# A nanobody on a bacterial YbaK domain

## The covered surface

The nanobody covered a patch of loops, strands and helices on a bacterial YbaK/aminoacyl-tRNA synthetase-associated domain-containing protein. This surface offered aromatic rings to pack against, backbone groups open to hydrogen bonding, and charges of both signs.

Target sequence: MTQRMGKEEVIAFLHDGGCEFEIVEHEAVFTMEGMEALNLPFGEEVVKNLFLRDDKKRNYYLVVMPEDKPANLKELRTKLEARPLRFASEDDLAQYLGLRGGAVSPFGVLNDEDAAVQVVFDEELRGYRGLGVHPNDNTATLHVALDDMVRIIESHGNSMRFVELSRPEPEE

Starting nanobody: EVQLVESGGGLVQPGRSLTLSCAASGFTLSLVASGWYRQAPGKQRELVAAILDDKTIYADSVKGRFTISRDNAKNSIYLQMNSLRPEDTALYYCAAWQDRGEPPYWGQGTQVTVSS

A model of the two together, with the target as the first chain:
């Protein structure tokens, strides 16, 4: 009964699950500059998603973190107690999450039939009122409570955890 | 391994045209967003144009003059630059990314110089 979950399917999934959310429809946005230009009401709570794998291609991680926080893969490796990490390939993104670049989202786990992807949230996100994420499509942005996102991921069967990720020292 | 290789830069007179090419290897461009950034001397790198599927975006300073395109069979993107101005002088970089934020893949850059 598994259908690839795209924009309309994610929105319907949220409605069927009784999740409250905000949505803004917009032209395709796949750059940080483009997202900023939209001036979303929840724009400071938009997140980015990194799809990572280890050097043996045995473990895959979806890391959800503040959009403006630089990724530090050495720190992530240490805190996840993982083998060396690198960005997963674009083919891995399609295979595991059913996504294309520019539209990466935690909702991609709904396409992970084997629940193989390990989800990692930045602890900083606990301070957000909700997460600004795409519904697997970059022509809309949702604002969904973190607790609802966690419940969806756990119900789907993926492992998940919270990790404290540092911010570099400001230079201003 | 992943590579992005730019070509087509050079010295041109104002008002002329130039086409930049970027060939990707080690991954499939049609599955990701990709685009062109530029960096003029003493300035920060800025987005010029980007493409994902059939969607394109452009910096305001180049709208109507530059066109980005993609050829999936050649695993390449292009930047057609018309009506070039001295202000377009910069090192032009090809980039590709899975999600918004800092692109993980960059080319080495190709120099475009517009001088009368």
């Amino acid at each position: 009964m598994t259908q690839r979950m795209g924009k309309e399917e994610v929105i319907a999934f949220l409605h069927d699950g009784g999740c409250e959310f905000e949505i803004v429809e917009h032209e395709a946005v796949f750059t940080m500059e483009g997202m900023e230009a939209l001036n979303l009401p929840f724009g400071e709570e938009v997140v980015k998603n990194l799809f990572l794998r280890d050097d043996k291609k045995r473990n895959y991680y979806l890391v959800v973190m503040p959009e403006d926080k630089p990724a530090n893969l050495k720190e992530l490796r240490t805190k996840l107690e993982a083998r060396p990490l690198r960005f997963a390939s674009e083919d891995d993104l399609a295979q595991y999450l059913g996504l294309r670049g520019g539209a990466v989202s935690p909702f991609g786990v709904l396409n992970d039939e084997d629940a193989a992807v390990q989800v990692v949230f930045d602890e900083e996100l606990r301070g957000y009122r909700g997460l600004g994420v795409h519904p697997n499509d970059n022509t809309a942005t949702l604002h969904v409570a973190l607790d609802d996102m966690v419940r969806i991921i756990e119900s789907h069967g993926n492992s998940m955890r919270f990790v404290e990720l540092s911010r570099p020292e400001p230079e201003e | 391994e992943v590579q992005l290789v730019e070509s087509g830069g050079g010295l041109v007179q104002p008002g002329r045209s130039l086409t930049l090419s970027c060939a990707a290897s080690g991954f499939t461009l049609s599955l990701v967003a990709s685009g062109w950034y530029r960096q003029a001397p003493g300035k920060q790198r800025e987005l010029v144009a980007a493409i994902l599927d059939d969607k394109t975006i452009y910096a305001d300073s180049v709208k109507g003059r530059f066109t980005i395109s993609r050829d999936n069979a050649k695993n390449s993107i292009y930047l057609q630059m018309n009506s070039l101005r001295p202000e377009d002088t910069a090192l032009y970089y090809c980039a590709a990314w899975q999600d918004r934020g800092e692109p993980p893949y960059w080319g080495q850059g190709t120099q475009v110089t517009v001088s009368s």

Numbering is sequential along each chain and follows no antibody scheme. Residues belong to the binder unless identified as the target's. Every structure and outcome here reflects a computed view of the interface, with no laboratory measurement behind it.

In the starting design, the first running best, A33, A50, L52 and I57 gathered around target F30. L31 lay against target E90, and D53 formed a salt bridge with target R100. In CDR3, the stretch from W97 to R100 hydrogen-bonded to the target's backbone, while P104 rested on target F87.

## The CDR1 and CDR3 contacts

The first candidate, F27Y/P104L/Y105F, was predicted to leave the stability of the complex about the same. L104 took over the proline's contact with target F87, F105 leaned more fully on that ring, and Y27 grazed target A88 to E90. Q98 also gained contacts with target F51. The extra packing brought no evident advantage, and the starting design was kept.

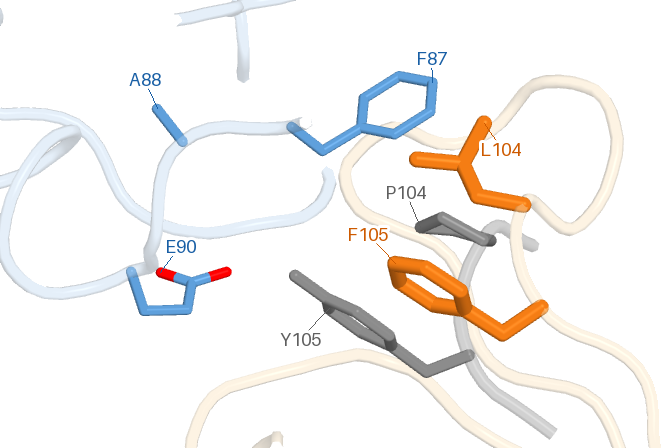
P104L and Y105F are shown near target F87, A88 and E90, with old side chains in gray, new ones in orange and target residues in blue. Throughout, dashed lines are the polar contacts of just the one model drawn; the text goes by what most predictions agree on, which may be fewer bonds.

F27H/S30M/V32A was predicted to destabilize the complex severely. Of these CDR1 residues, only V32 had even brushed the target, at its E90, and the candidate could not be placed with confidence. The old contacts did not explain so large a loss, though the changes may have altered the shape of the loop.

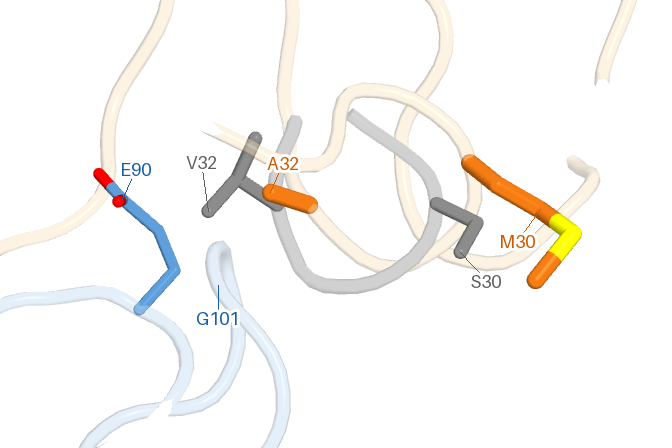
V32A and S30M are overlaid on the earlier pose, beside target E90 and G101.

A large destabilization was also predicted for D99N/R100I. D99 had hydrogen-bonded to target N49. Binder R100 had lain along target T31, M32 and M35, paired with target E67, and hydrogen-bonded to target H134 and the backbone of target V47. No reliable pose emerged. Isoleucine lacks arginine's reach, charge and hydrogen-bond donors, a plausible cause, although the loss of the aspartate's charge may have contributed.

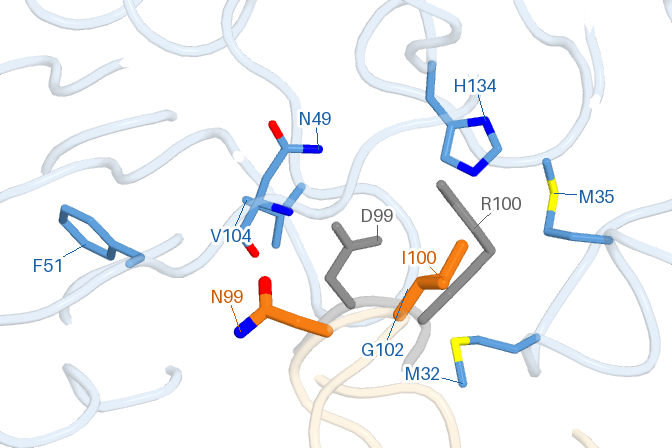
R100I and D99N are shown with target M32, M35, N49, V104 and H134.

## Around target F30 and along CDR3

On its own, A50V was predicted to destabilize the complex. The alanine's methyl group had sat against target F30, and with valine the binding geometry became uncertain. A branched side chain may have been harder to fit among the other residues surrounding that ring.

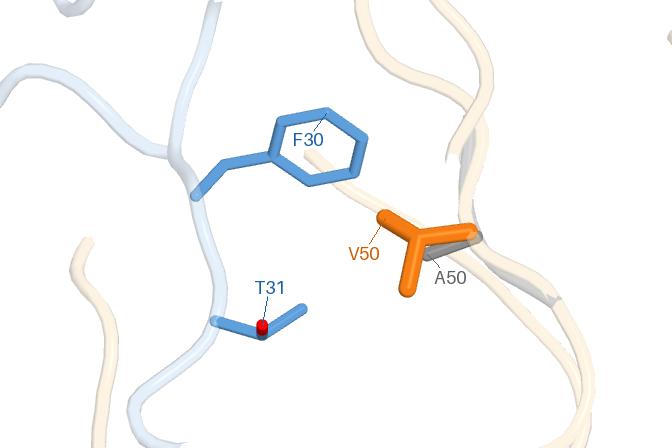
A50V is overlaid on the earlier pose, next to target F30 and T31.

A33P was predicted to stabilize the complex greatly, and it became the running best. The proline kept alanine's contact with target F30 and extended it to target G101 and G102. Elsewhere, K55 gained a salt bridge to target E27 and packing on target F30, and the backbone of T28 hydrogen-bonded to target E90. Glycines allow close approach, so the proline ring probably filled space against that target loop while stiffening the end of CDR1.

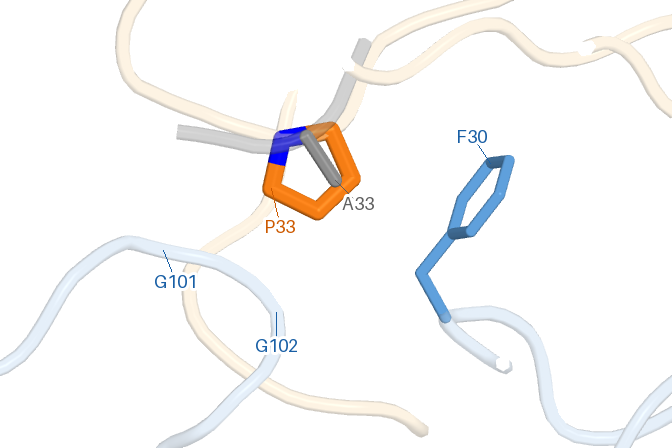
A33P is shown with target F30, G101 and G102.

Made on this new background, T28K/A50V/E102Q was predicted to weaken the complex markedly. Position 28 lost its backbone bond to target E90, and K55 lost its hold on target E27 and F30. V50 still touched target F30, Q102 met target F87, and D99 gained bonds to the target's backbone. A50V had already been unfavorable alone, but its share of this larger loss could not be separated.

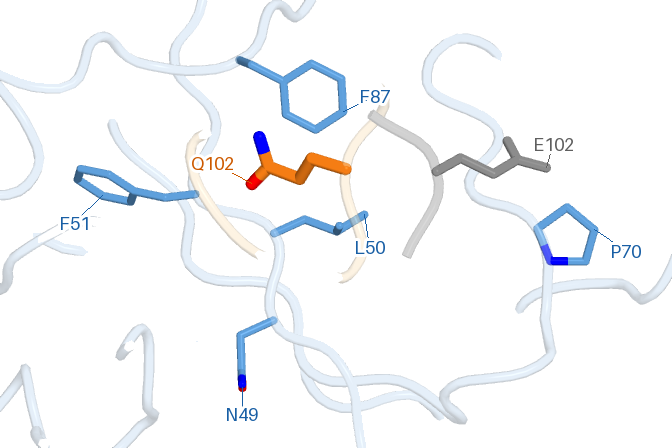
E102Q is shown among target N49, L50, F51, P70 and F87.

The prediction for D99G/R100L/P104Y was a less stable complex. L100 preserved nonpolar contact with target T31, M32 and M35, but could not reproduce arginine's hydrogen bonds or its salt bridge to target E67. G99 gave up the bonds to target N49, while Y104 stayed on target F87. The pattern suggested that packing alone was a poor substitute for the polar contacts of CDR3.

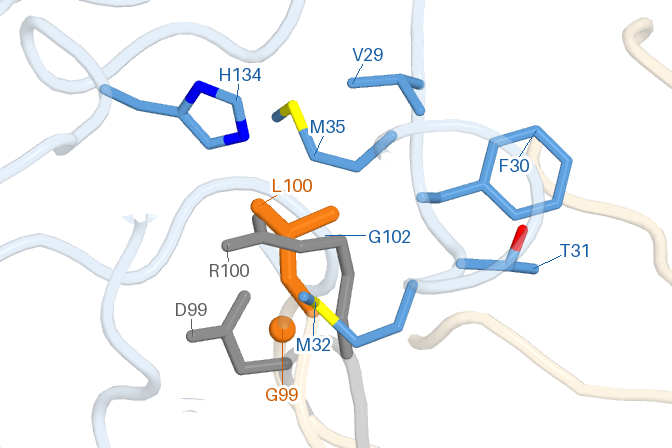
R100L and D99G are shown with target V29 to M32, M35, G102 and H134.

L52Y/K55R was predicted to destabilize the complex strongly. Both new side chains still lay on target F30, and the tyrosine added a hydrogen bond to the backbone of target G101. However, the salt bridge to target E27 disappeared, as did the backbone bonds from T28 and L31 to the target. The bulkier pair may have nudged CDR1 out of position.

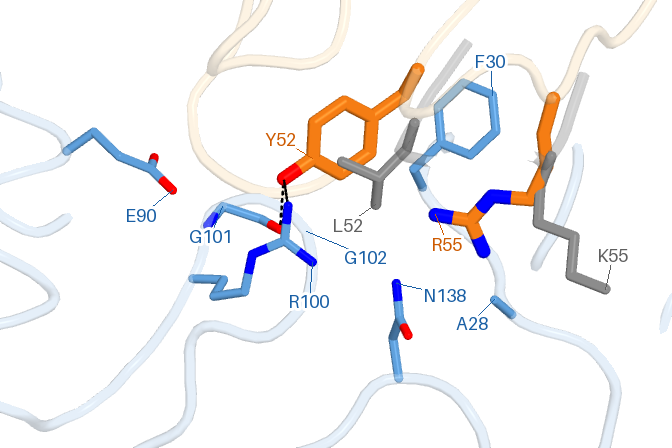
L52Y and K55R are shown with target A28, F30, E90, G101 and N138.

## The edge of CDR2 and the center of CDR3

L29F/I57E was predicted to stabilize the complex, and both changes joined A33P in the running best. Where isoleucine had packed against target F30, glutamate lay against target T31 and hydrogen-bonded to it and to the backbone of target G34. A carboxylate is well suited to accepting bonds from hydroxyl and amide groups. Position 29 had no persistent target contact before or after, making I57E the likelier contributor, although it was not tested alone.

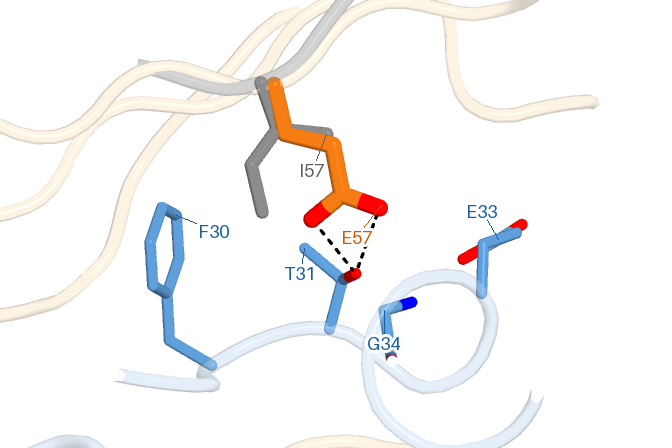
I57E is shown with target F30, T31, E33 and G34.

With F27Q/D99Q/R100L, predicted stability fell sharply. The binder shifted its pose, and Q99 bonded to the backbone of target F51 and A88 instead of target N49. L100 touched target F30 and T31 but made none of arginine's polar contacts, W97 lost its bond to target F30, and Q27 stayed clear of the target. New contacts between framework Y37 and target E33 evidently did not compensate.

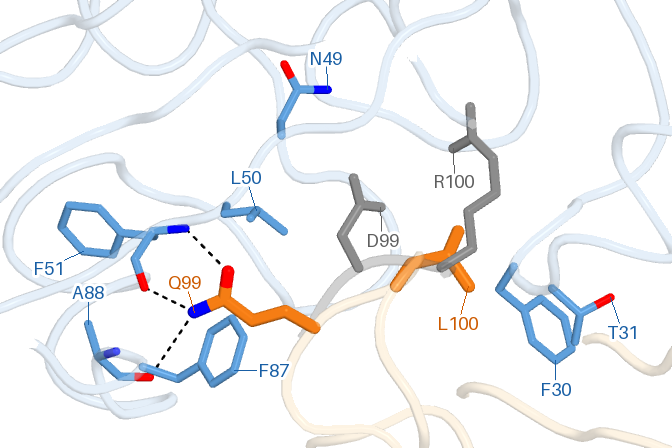
R100L and D99Q are shown with target F30, T31, N49, F51, F87 and A88.

The single change L52Q made no appreciable difference to predicted stability and was not carried forward. Glutamine maintained the packing on target F30 and added hydrogen bonds to target N138 and the backbone of target G101. An amide must shed water to form such bonds, and that cost may have offset the gain.

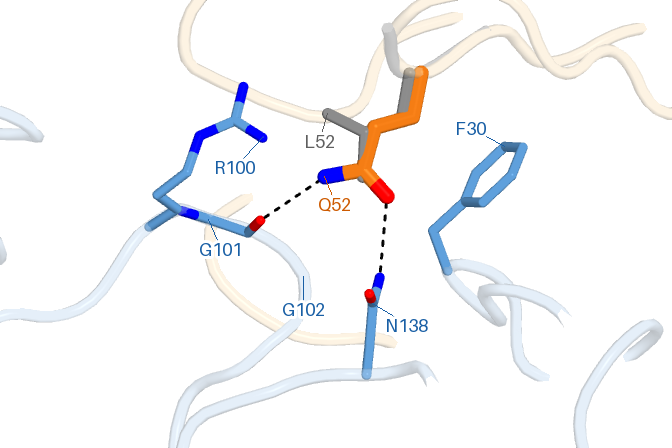
L52Q is shown with target F30, G101 and N138.

Q98W/G101D was predicted to destabilize the complex. Q98 had fitted against target F51, F87 and L93 while bonding to the target's backbone. Tryptophan kept the bonds to target A88 and G102, but lost the one to target F51 and packed against target S89 and E90 instead. D101 gained a salt bridge with target K48. The indole was probably too large for the space glutamine had occupied, though a cost from replacing the flexible glycine could not be excluded.

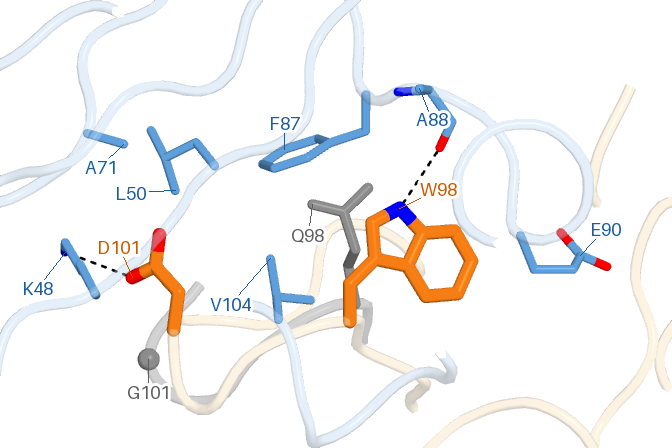
Q98W and G101D are shown with target K48, F87, A88 and E90.

E57Q was predicted to be neutral, leaving glutamate in the running best. The amide retained the packing and hydrogen bond at target T31 but dropped the bond to target G34. This implied that neither the negative charge nor that backbone bond mattered much here.

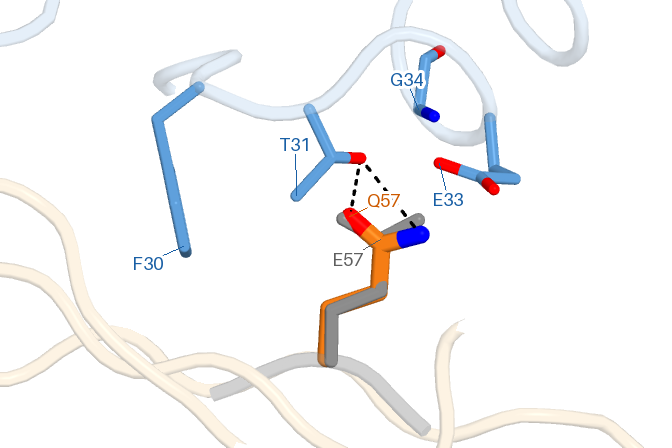
E57Q is shown beside target F30, T31, E33 and G34.

The candidate S30E/Q98L gave a far less stable complex in the prediction. No dependable pose was found, so only the old contacts offered clues. Leucine could supply packing but none of the side-chain hydrogen bonding available to Q98, which had bonded to target F51 and A88. S30 had only skimmed target R100, so the change at 98 seemed the more probable cause.

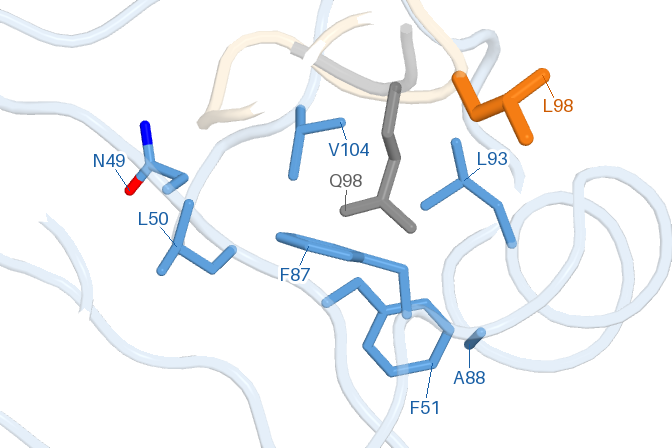
Q98L is shown with target F51, F87, A88 and L93.

I51T/D99R/P104N was predicted to destabilize the complex greatly. I51 had been marginal to target F30, D99 had engaged target N49 and V104, and P104 had lain on target F87. Their replacements could not be positioned reliably. Putting a long cation in place of a short anion in the middle of CDR3 was plausibly disruptive, but the effects of the three changes were inseparable.

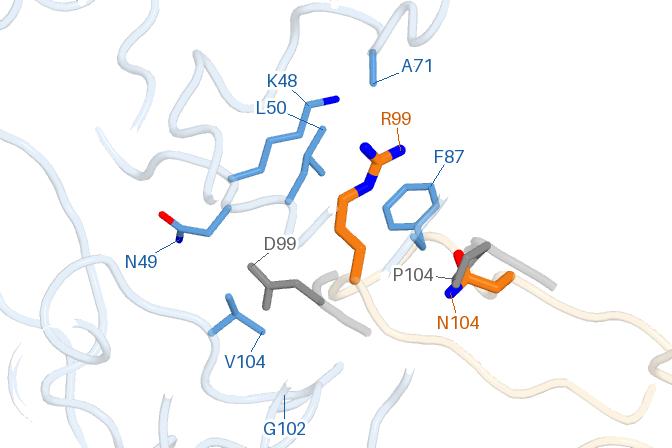
D99R and P104N are shown with target K48, N49, F87 and V104.

## Where CDR1 and CDR2 met the target

F29L/V32K/P104Q, which included a return to the original leucine at 29, was predicted to stabilize the complex and became the running best. Valine had simply packed against target E90, whereas lysine kept that packing and added a salt bridge. Q104 remained on target F87, and position 29 still made no lasting contact. The new charge pair was the most apparent explanation, though it was not isolated. The gain came even as D99 lost its hydrogen bonds to target N49 and binder R100 lost contact with target M32.

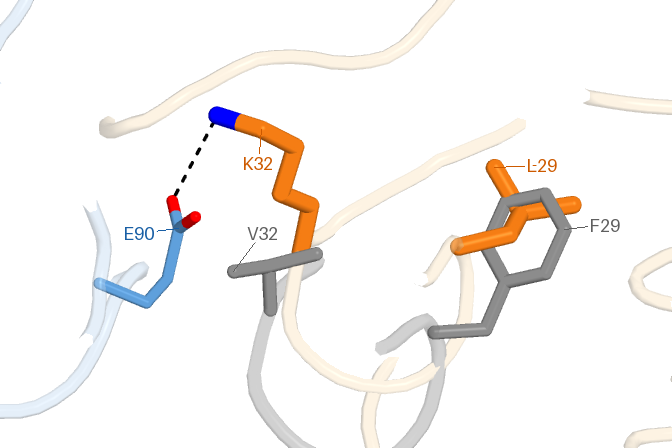
V32K and F29L are shown with target E90.

Predicted stability was essentially unchanged by D53E, and the aspartate was retained. Either acid formed the salt bridge with target R100, whose long, flexible side chain could presumably adjust to an extra methylene group in its partner.

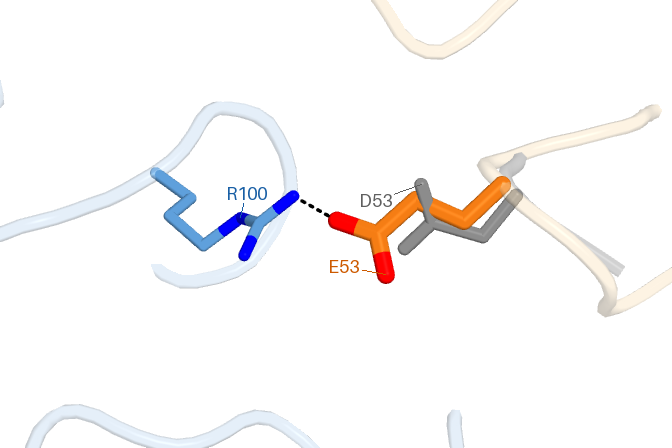
D53E is shown with target R100.

For A50M/L52S, the prediction was a severe destabilization. Both original residues had pressed against target F30, and the candidate had no well-defined placement. Methionine may have crowded the ring, consistent with the earlier results for valine at 50. Serine may also have been too short to cover it as leucine and glutamine had.

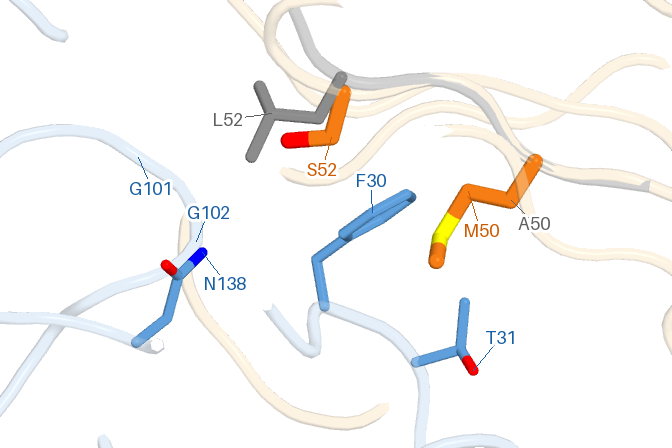
L52S and A50M are overlaid on the earlier pose, near target F30, T31, G101, G102 and N138.

## The interface as a whole

The best design overall differed from the start by V32K/P33 in CDR1, written in full as V32K/A33P/I57E/P104Q. It was predicted to form a far more stable complex, and its interface was modelled with confidence.

Final nanobody: EVQLVESGGGLVQPGRSLTLSCAASGFTLSLKPSGWYRQAPGKQRELVAAILDDKTEYADSVKGRFTISRDNAKNSIYLQMNSLRPEDTALYYCAAWQDRGEPQYWGQGTQVTVSS

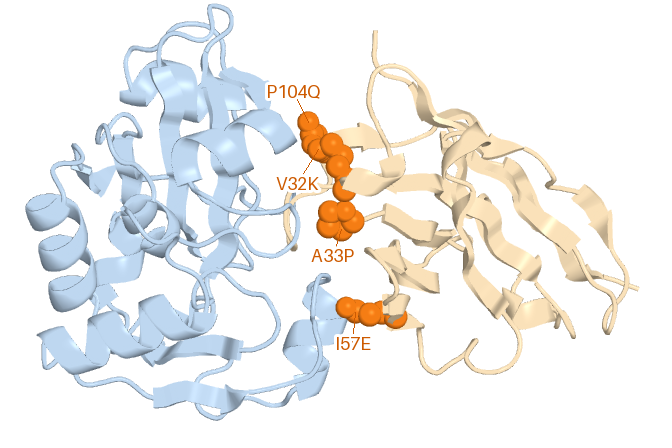
The whole final complex is shown with the target in pale blue, the binder in pale orange and the side chains that differ from the start as orange spheres.

The predictions favored a close but uncrowded fit around target F30, with proline at 33, alanine at 50 and a medium-sized side chain, leucine or glutamine, at 52. The proline was the only change predicted to help when made alone. Every candidate with a larger residue at 50 fared worse, as did the one that enlarged 52 and 55 together.

Around that core, the favored side chains complemented the target's polar groups: lysine at 32 for target E90, lysine at 55 for target E27, either acid at 53 for target R100, and glutamate or glutamine at 57 for target T31. Position 104 was more permissive, with proline, leucine and glutamine all accommodated on target F87.

In CDR3, the predictions favored keeping Q98, D99 and R100, which combined packing with hydrogen bonds to the target's backbone and, for the arginine, a salt bridge to target E67. Every candidate that altered this stretch lost predicted stability, although none changed just one residue. The substitutions to avoid were thus those that crowded target F30 or replaced these polar CDR3 side chains, even when they offered new contacts in return.